The target is a DUF1810 domain-containing protein from Weissella.

Target sequence: MDEALANDIKRFILAQDEANSFQTAVDELTAGKKDSHWMWWVFPQLRALGTSERAVYYGLADVDEARAYLANDTLQERLLKVTNIVLGLTTTDIEAVFGDVDARKLQAAWTLFEAVATDKTPFATGLDRYFDGERHSATLAEI

Starting nanobody, numbered sequentially along the chain: DVQLVESGGGLVQPGGSLRLSCAASESIDDDNVFAWYRQGPGEQRELVAVIPGSSIKNYADSVKGRFTISRDNAKNMVYLLMSNLRPEDTAVYYCNRYNGGPWGQGTQVTVSS

This is the structural model for those sequences.
């Protein structure tokens, strides 16, 4: 158990619950502008893509962990909630909402979850709307 | 590589407290993930606490409620406050960056009556 802290899916819930971080993400995205540092645990990407220690710790190890993320009722509900908030924005300028770096993390997360989700529609719609249908190539190369 | 030096270990009675310190040779910030590990006699090194950001902390079940990890980025320090110590907490304690560089010498904690 203890050596597996970095592979425990509950690390995402812990991060999202700490200091109302998930609600902060909801509020900021609803206002159309990300201002706080919550990207790593709200829109996670594959661990192999991470270059910072935080990106590695909150990186999903592989497609099996991405499936486990979606199989967790709380994480699935939260991911769909923030995805639907982003889909409801009036702007199509996703870099203005997330900044350049985090826009690429969003693309990576949606590409990953599209690949593993039973209902791919919200992720595919986001990729079409904000990224001209382009999937994140580094993510595809790792799956 | 960042050098990390552990200190603060010692001999303590069951129920006692110790604070371990980890001094970094370079500036640290909230992008750095620090962790405390321990290795008991004949055991593999295990992760006991991680601080992936200033306010976010996670603990192994065996130490939850008794240990507190913290950091002071301005002083390049990471800490482990250990309370209500038990004989099974006896180990060499190591600080490292999560998935980081070479291990230091560690600091011995011995809990014995």
């Amino acid at each position: 158990m203890d050596e597996a802290l970095a592979n425990d899916i509950k690390r995402f819930i812990l991060a999202q619950d700490e200091a109302n971080s998930f609600q902060t993400a909801v509020d900021e995205l609803t206002a159309g502008k990300k201002d706080s540092h919550w990207m790593w645990w709200v829109f996670p990407q594959l661990r192999a893509l991470g270059t910072s220690e935080r990106a590695v710790y909150y990186g999903l190890a592989d497609v099996d962990e991405a499936r486990a993320y979606l199989a967790n009722d709380t994480l699935q509900e939260r991911l769909l909630k923030v995805t639907n908030i982003v889909l409801g924005l009036t702007t199509t300028d996703i870099e203005a909402v997330f900044g350049d770096v985090d826009a690429r993390k969003l693309q990576a997360a949606w590409t990953l979850f599209e690949a593993v989700a039973t209902d791919k529609t919200p992720f595919a719609t986001g990729l079409d709307r904000y990224f001209d249908g382009e999937r994140h190539s580094a993510t595809l190369a790792e799956i | 590589d960042v050098q990390l030096v552990e200190s603060g270990g010692g001999l303590v009675q069951p129920g006692g407290s110790l604070r371990l310190s980890c001094a970094a040779s370079e500036s640290i910030d909230d992008d750095n993930v620090f962790a405390w590990y321990r290795q008991g006699p004949g055991e593999q090194r295990e992760l006991v606490a991680v601080i992936p950001g200033s306010s976010i902390k996670n603990y192994a079940d065996s130490v939850k409620g008794r240990f507190t990890i913290s950091r002071d980025n301005a002083k390049n320090m990471v800490y482990l406050l250990m309370s209500n110590l038990r004989p099974e907490d006896t180990a060499v304690y190591y600080c490292n960056r999560y998935n980081g560089g070479p291990w230091g010498q560690g600091t011995q904690v011995t809990v014995s009556s």

All structures and outcomes described here are model predictions, not experimental measurements.

## Positions 58 and 59

Binder Asn58 rests against target Leu14, while binder Tyr59 grazes target Leu5. What follows from changing asparagine 58 to phenylalanine and tyrosine 59 to glycine?

Result: Computed binding goes down, and the starting design remains the reference. No reliable pose emerges, so contacts cannot explain the loss.

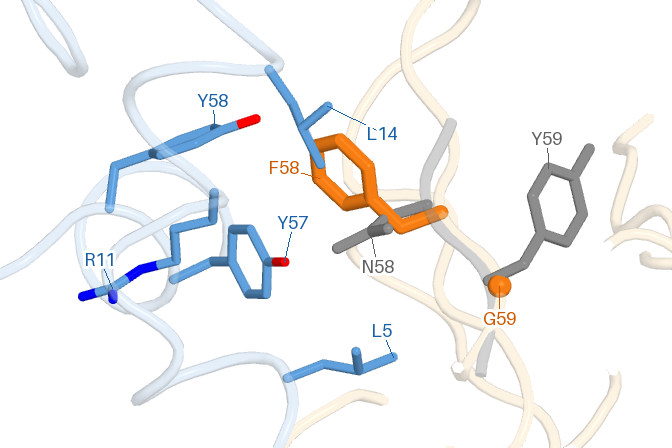
Asparagine 58 to phenylalanine and tyrosine 59 to glycine, with old side chains gray, new ones orange, and target residues, including Leu5 and Leu14, blue. Dashes in these pictures mark polar contacts in a single prediction; the discussion ignores those that don't recur across predictions.

## Positions 31 and 50

Binder Asp31 brushes target Glu53 and Arg54, and binder Val50 sits against target Tyr57. How do aspartate 31 to serine and valine 50 to glutamine fare?

Result: The variant scores far below the reference and cannot be placed confidently. A polar amide may suit the Tyr57 ring poorly, though neither substitution is isolated.

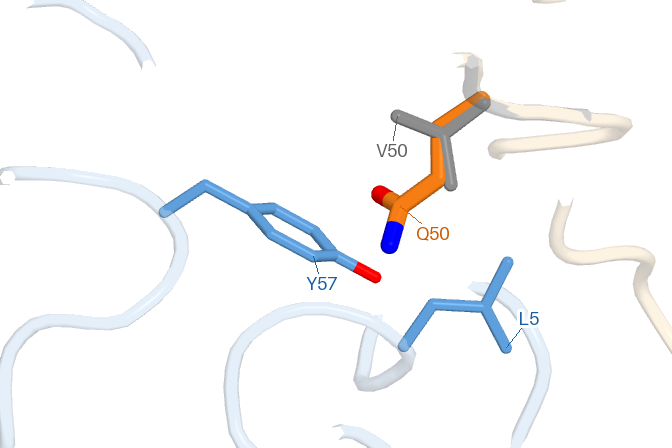
Valine 50 to glutamine, overlaid on the earlier pose, with target Leu5 and Tyr57.

## Positions 32 and 97

Target Glu53 forms a salt bridge with binder Arg97 and lightly touches binder Asn32. What happens with asparagine 32 to serine and arginine 97 to serine?

Result: The pair is expected to reduce affinity. Both serines only skim Glu53, making the lost salt bridge the likely cause.

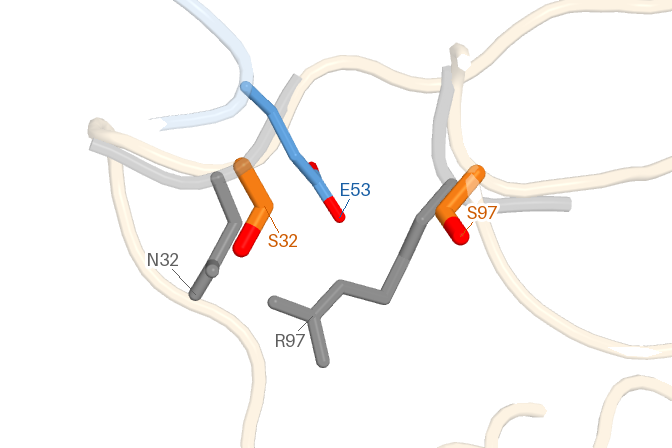
Arginine 97 to serine and asparagine 32 to serine, with target Glu53.

## Position 58

Binder Asn58, in CDR2, lies against target Leu14. Does asparagine 58 to aspartate, which adds charge at similar size, matter?

Result: Computed binding goes up, and this variant becomes the reference. Asp58 contacts target Leu5 as well as Leu14. A snugger fit may help, but these contacts do not explain a preference for negative charge.

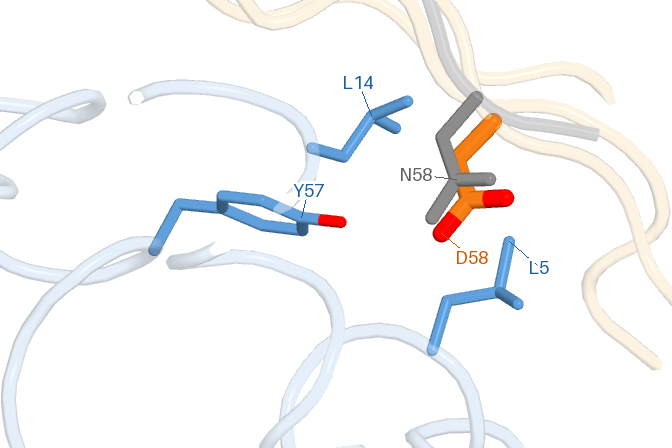
Asparagine 58 to aspartate, with target Leu5, Leu14 and Tyr57.

## Positions 53, 55 and 97

Binder Gly53 grazes target Arg54, Ser55 meets target Glu18, and Arg97 pairs with target Glu53. What comes of glycine 53 to arginine, serine 55 to histidine and arginine 97 to alanine?

Result: The combination is computed to be strongly unfavorable, with no dependable pose. Alanine cannot keep the salt bridge, and the new arginine might repel target Arg54.

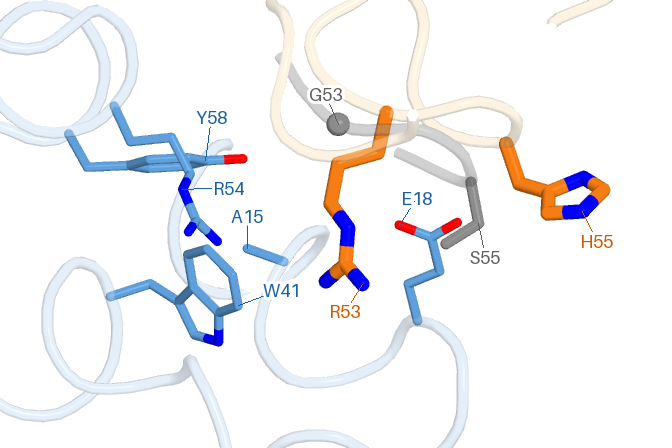
Glycine 53 to arginine and serine 55 to histidine, with target Glu18 and Arg54.

## Positions 54, 55 and 56

Binder Ser54 has no steady partner, Ser55 meets target Glu18, and Ile56 nestles against target Ala15, Glu18 and Trp41. What about serine 54 to threonine, serine 55 to arginine and isoleucine 56 to arginine?

Result: Computed binding goes down sharply, and the placement is uncertain. Although arginine could pair with Glu18, losing isoleucine's hydrophobic packing may cost more.

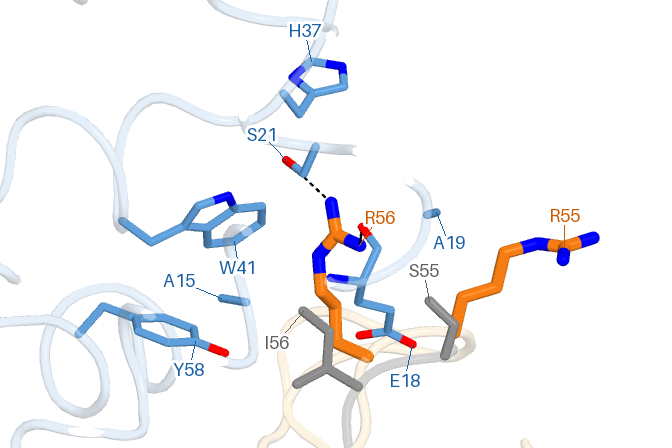
Isoleucine 56 to arginine and serine 55 to arginine, with target Ala15, Glu18 and Trp41.

## Positions 52, 55 and 99

Binder Pro52 makes a backbone hydrogen bond to target Arg54 and lies against target Tyr57 and Tyr58. Binder Ser55 meets target Glu18, and Asn99 just reaches target Val56. How do proline 52 to isoleucine, serine 55 to aspartate and asparagine 99 to arginine compare?

Result: Together they are expected to enhance affinity, and all three enter the reference. Ile52 gives up the hydrogen bond but packs against Arg54 and both tyrosines, while Asp55 stays against Glu18. Arg99 forms a salt bridge with target Glu3, despite lying near target Arg47.

In the binder framework, Arg45 and Leu47 gain backbone hydrogen bonds with target Asp2, and Glu46 settles against it. Binder Val50 loses a contact with target Leu5. The added packing and bonds plausibly outweigh the losses.

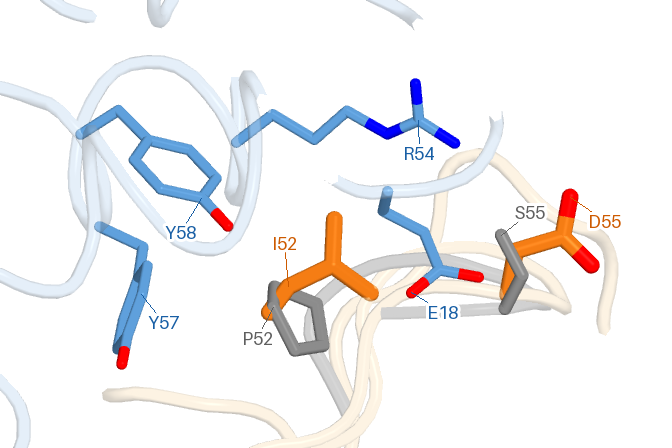
Proline 52 to isoleucine and serine 55 to aspartate, with target Glu18, Arg54, Tyr57 and Tyr58.

## Positions 32 and 52

Binder Asn32 skims target Glu53, and Ile52 fits against target Arg54, Tyr57 and Tyr58. What do asparagine 32 to arginine and isoleucine 52 to phenylalanine do?

Result: This variant scores far below the reference, without a trustworthy pose. Either larger side chain might crowd the interface.

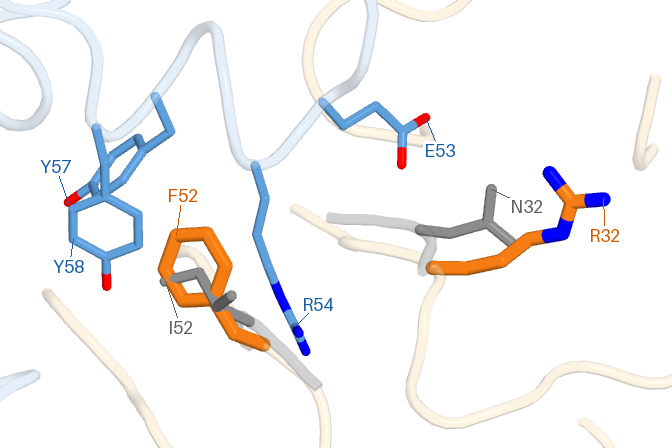
Isoleucine 52 to phenylalanine and asparagine 32 to arginine, with target Glu53, Arg54, Tyr57 and Tyr58.

## Positions 31 and 98

Binder Tyr98 hydrogen-bonds to target Glu3 and packs against it and target Ala6, Val56 and Tyr57. Binder Asp31 brushes target Glu53 and Arg54. What follows from aspartate 31 to glycine and tyrosine 98 to histidine?

Result: The pair is expected to reduce affinity greatly, and no clear pose emerges. Histidine may lack tyrosine's reach, although glycine could also loosen CDR1.

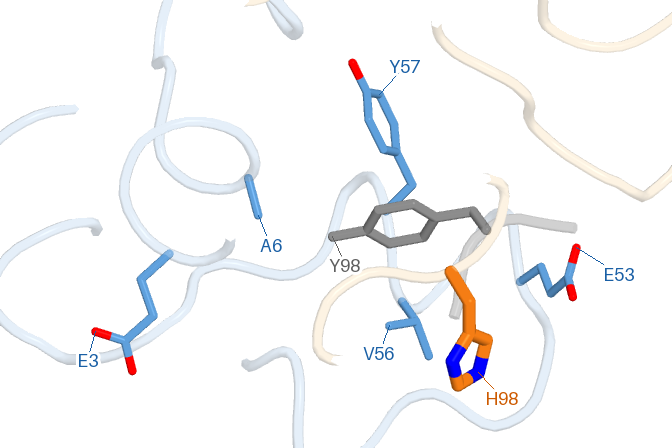
Tyrosine 98 to histidine, with target Glu3, Ala6, Val56 and Tyr57.

## Positions 52, 55 and 99 again

Binder Ile52 contacts target Arg54, Tyr57 and Tyr58, Asp55 meets target Glu18, and Arg99 pairs with target Glu3. How do isoleucine 52 to proline, aspartate 55 to glycine and arginine 99 to asparagine fare?

Result: Computed binding goes down. Pro52 regains its backbone hydrogen bond, Gly55 hardly reaches Glu18, and Asn99 rests on target Val56. The Glu3 salt bridge and the framework contacts with target Asp2 disappear, which probably contributes.

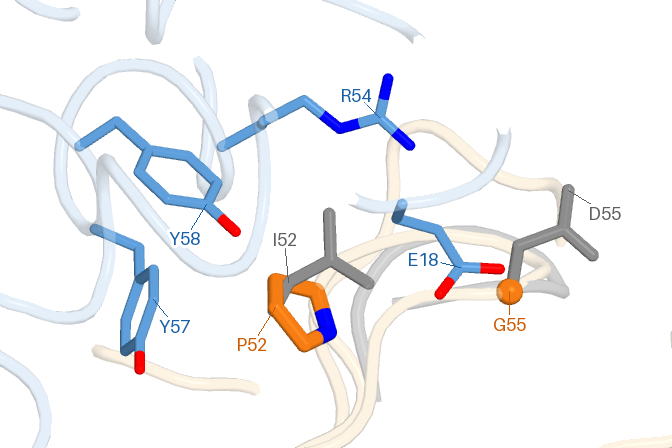
Isoleucine 52 to proline and aspartate 55 to glycine, with target Glu18, Arg54, Tyr57 and Tyr58.

## Positions 98 and 99

Target Glu3 takes a hydrogen bond from binder Tyr98 and a salt bridge from binder Arg99. What happens with tyrosine 98 to phenylalanine and arginine 99 to proline?

Result: The change is computed to be highly unfavorable, leaving the pose unresolved. Neither new side chain can supply those polar links, and proline may also distort CDR3.

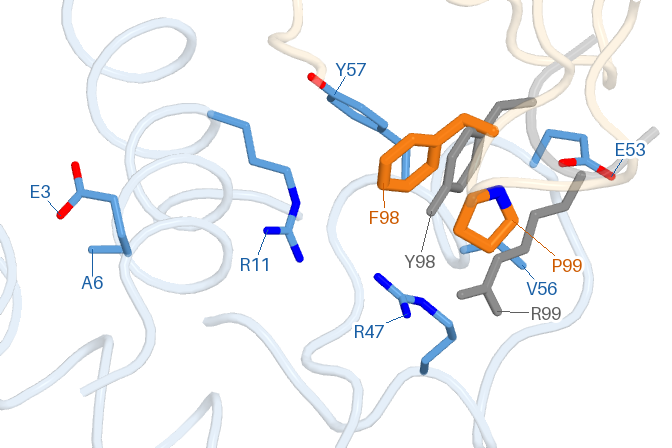
Tyrosine 98 to phenylalanine and arginine 99 to proline, with target Glu3, Arg47 and Tyr57.

## Positions 33 and 98

Binder Val33 lies against target Glu53 and Arg54, with a backbone hydrogen bond to the former. Binder Tyr98 spans target Glu3, Ala6, Val56 and Tyr57. What about valine 33 to histidine and tyrosine 98 to glutamate?

Result: Computed binding goes down steeply, with no reliable placement. Glutamate may be repelled by Glu3, and histidine may not fit valine's space.

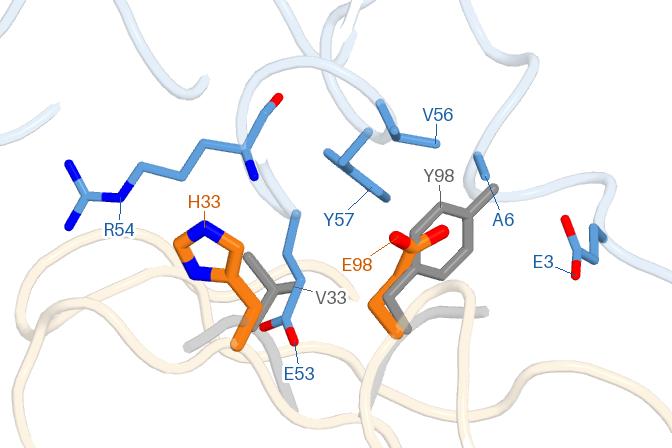
Tyrosine 98 to glutamate and valine 33 to histidine, overlaid on the earlier pose, with target Glu3, Glu53 and Arg54.

## Positions 50, 97 and 99

Binder Val50 touches target Tyr57, while binder Arg97 and Arg99 pair with target Glu53 and Glu3, respectively. What comes of valine 50 to isoleucine, arginine 97 to serine and arginine 99 to glutamate?

Result: The variant scores far below the reference and lacks a convincing pose. Removing both salt bridges while placing an acid near Glu3 is a likely reason.

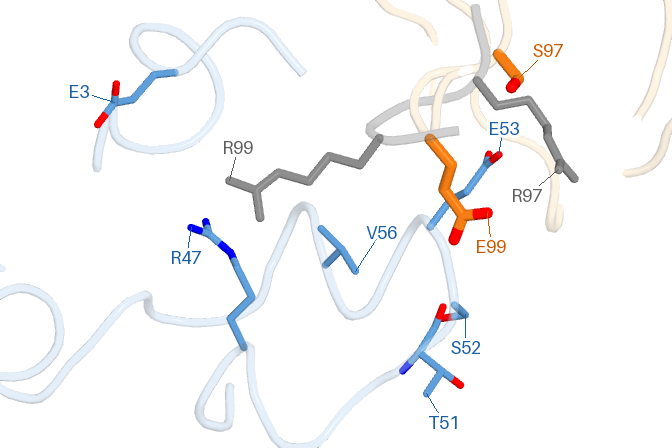
Arginine 99 to glutamate and arginine 97 to serine, with target Glu3, Arg47 and Glu53.

## Position 52

Binder Ile52 sits against target Arg54, Tyr57 and Tyr58. What does isoleucine 52 to proline do alone?

Result: It is expected to reduce affinity. Proline keeps both tyrosine contacts but trades packing against Arg54 for a backbone hydrogen bond. Isoleucine's packing appears to be worth more here.

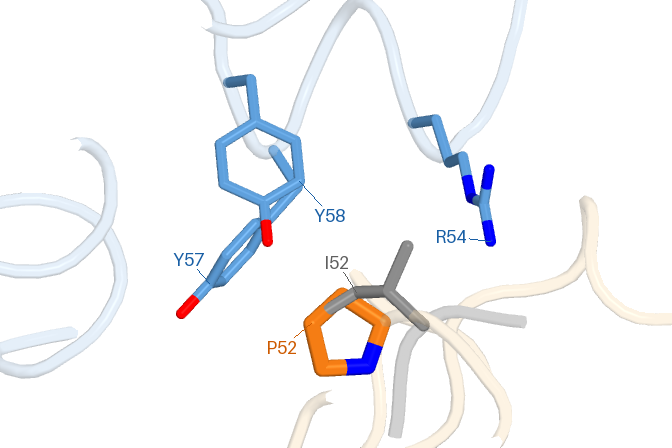
Isoleucine 52 to proline, with target Arg54, Tyr57 and Tyr58.

## Positions 50 and 98

Binder Val50 and Tyr98 both touch target Tyr57, and Tyr98 also hydrogen-bonds to target Glu3. How do valine 50 to threonine and tyrosine 98 to leucine compare?

Result: They are computed to be very unfavorable, and the pose is uncertain. Losing tyrosine's ring and hydroxyl may be responsible, as may the added polarity at position 50.

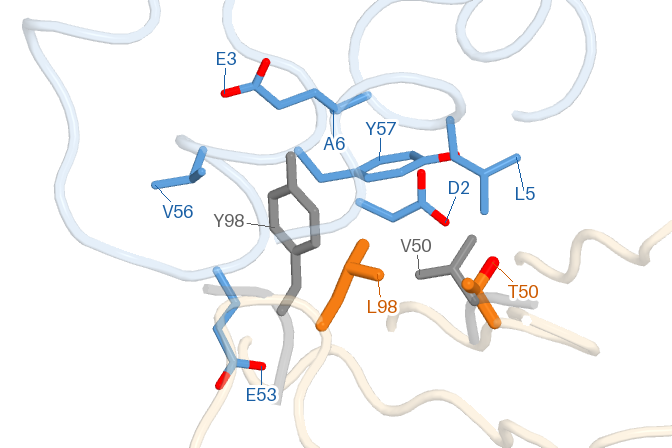
Tyrosine 98 to leucine and valine 50 to threonine, with target Glu3, Leu5 and Tyr57.

## Positions 29 and 59

Binder Asp29 has no lasting target contact, and binder Tyr59 only grazes target Leu5. What follows from aspartate 29 to asparagine and tyrosine 59 to serine?

Result: The variant scores above the reference and replaces it. Asn29 still has no steady partner and Ser59 still grazes Leu5, but binder Val50 regains its contact with that leucine. The benefit may be indirect, and neither substitution can be credited alone.

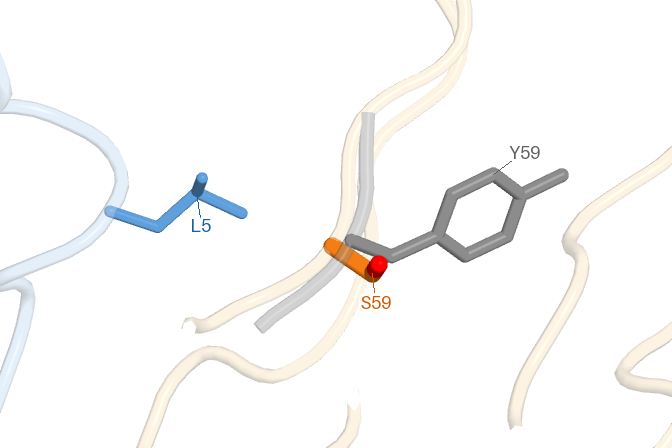
Tyrosine 59 to serine, with target Leu5.

## Position 98

Binder Tyr98 hydrogen-bonds to target Glu3 and also contacts target Ala6, Val56 and Tyr57. What does tyrosine 98 to tryptophan do?

Result: Computed binding goes down by a wide margin. The nanobody takes a different pose, with Trp98 against target Asp8, Arg11, Val56 and Tyr57 and no longer bonded to Glu3. The larger ring probably cannot reproduce tyrosine's fit and hydroxyl position.

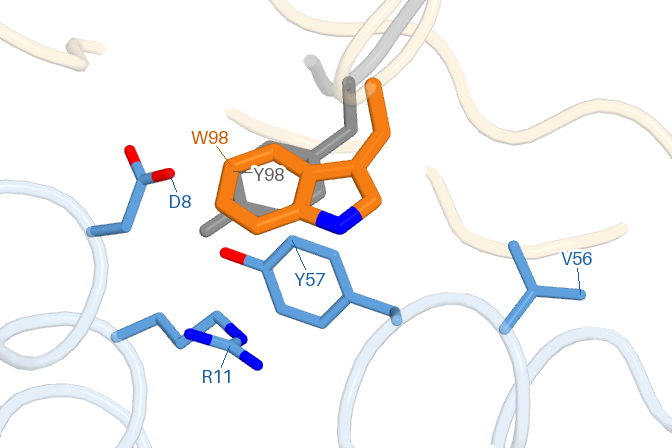
Tyrosine 98 to tryptophan, with the old binder overlaid on the new pose beside target Asp8, Arg11, Val56 and Tyr57.

## What the predictions favor

The best design carries aspartate 29 to asparagine, proline 52 to isoleucine, serine 55 to aspartate, asparagine 58 to aspartate, tyrosine 59 to serine and asparagine 99 to arginine. It scores far above the start, with a confidently predicted interface.

Its sequence: DVQLVESGGGLVQPGGSLRLSCAASESINDDNVFAWYRQGPGEQRELVAVIIGSDIKDSADSVKGRFTISRDNAKNMVYLLMSNLRPEDTAVYYCNRYRGGPWGQGTQVTVSS

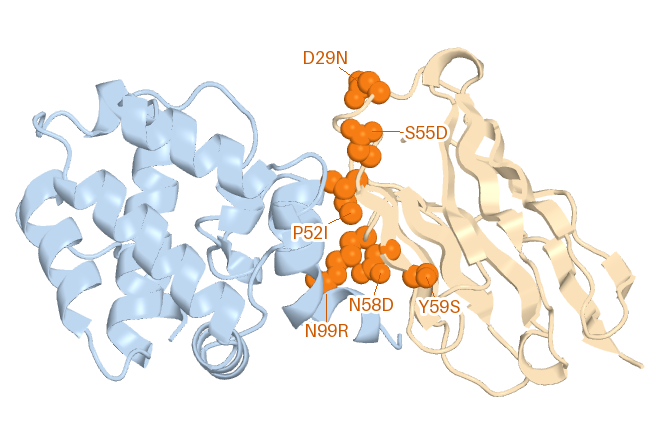
The whole final complex, with the target pale blue, the binder pale orange and side chains that differ from the start as orange spheres.

In CDR3, the predictions favor Tyr98 between two arginines, with Arg97 paired to target Glu53 and both Tyr98 and Arg99 engaging target Glu3. Every variant replacing Tyr98 scores far lower, although only tryptophan is tested alone.

Elsewhere they favor moderately sized hydrophobic side chains: Ile52 against target Arg54, Tyr57 and Tyr58, Val50 against target Leu5 and Tyr57, Ile56 against target Ala15 and Trp41, and Val33 beside target Glu53 and Arg54. Of these, only Ile52 is supported by a single substitution. Binder position 58 prefers aspartate to asparagine, and the framework backbone at Arg45 and Leu47 holds target Asp2.

Some like-charge neighbors are tolerated, such as binder Asp55 beside target Glu18. The predictions argue against removing the CDR3 salt bridges, replacing Tyr98 and, on the weaker evidence of combined substitutions, putting bulky or polar side chains at the hydrophobic positions.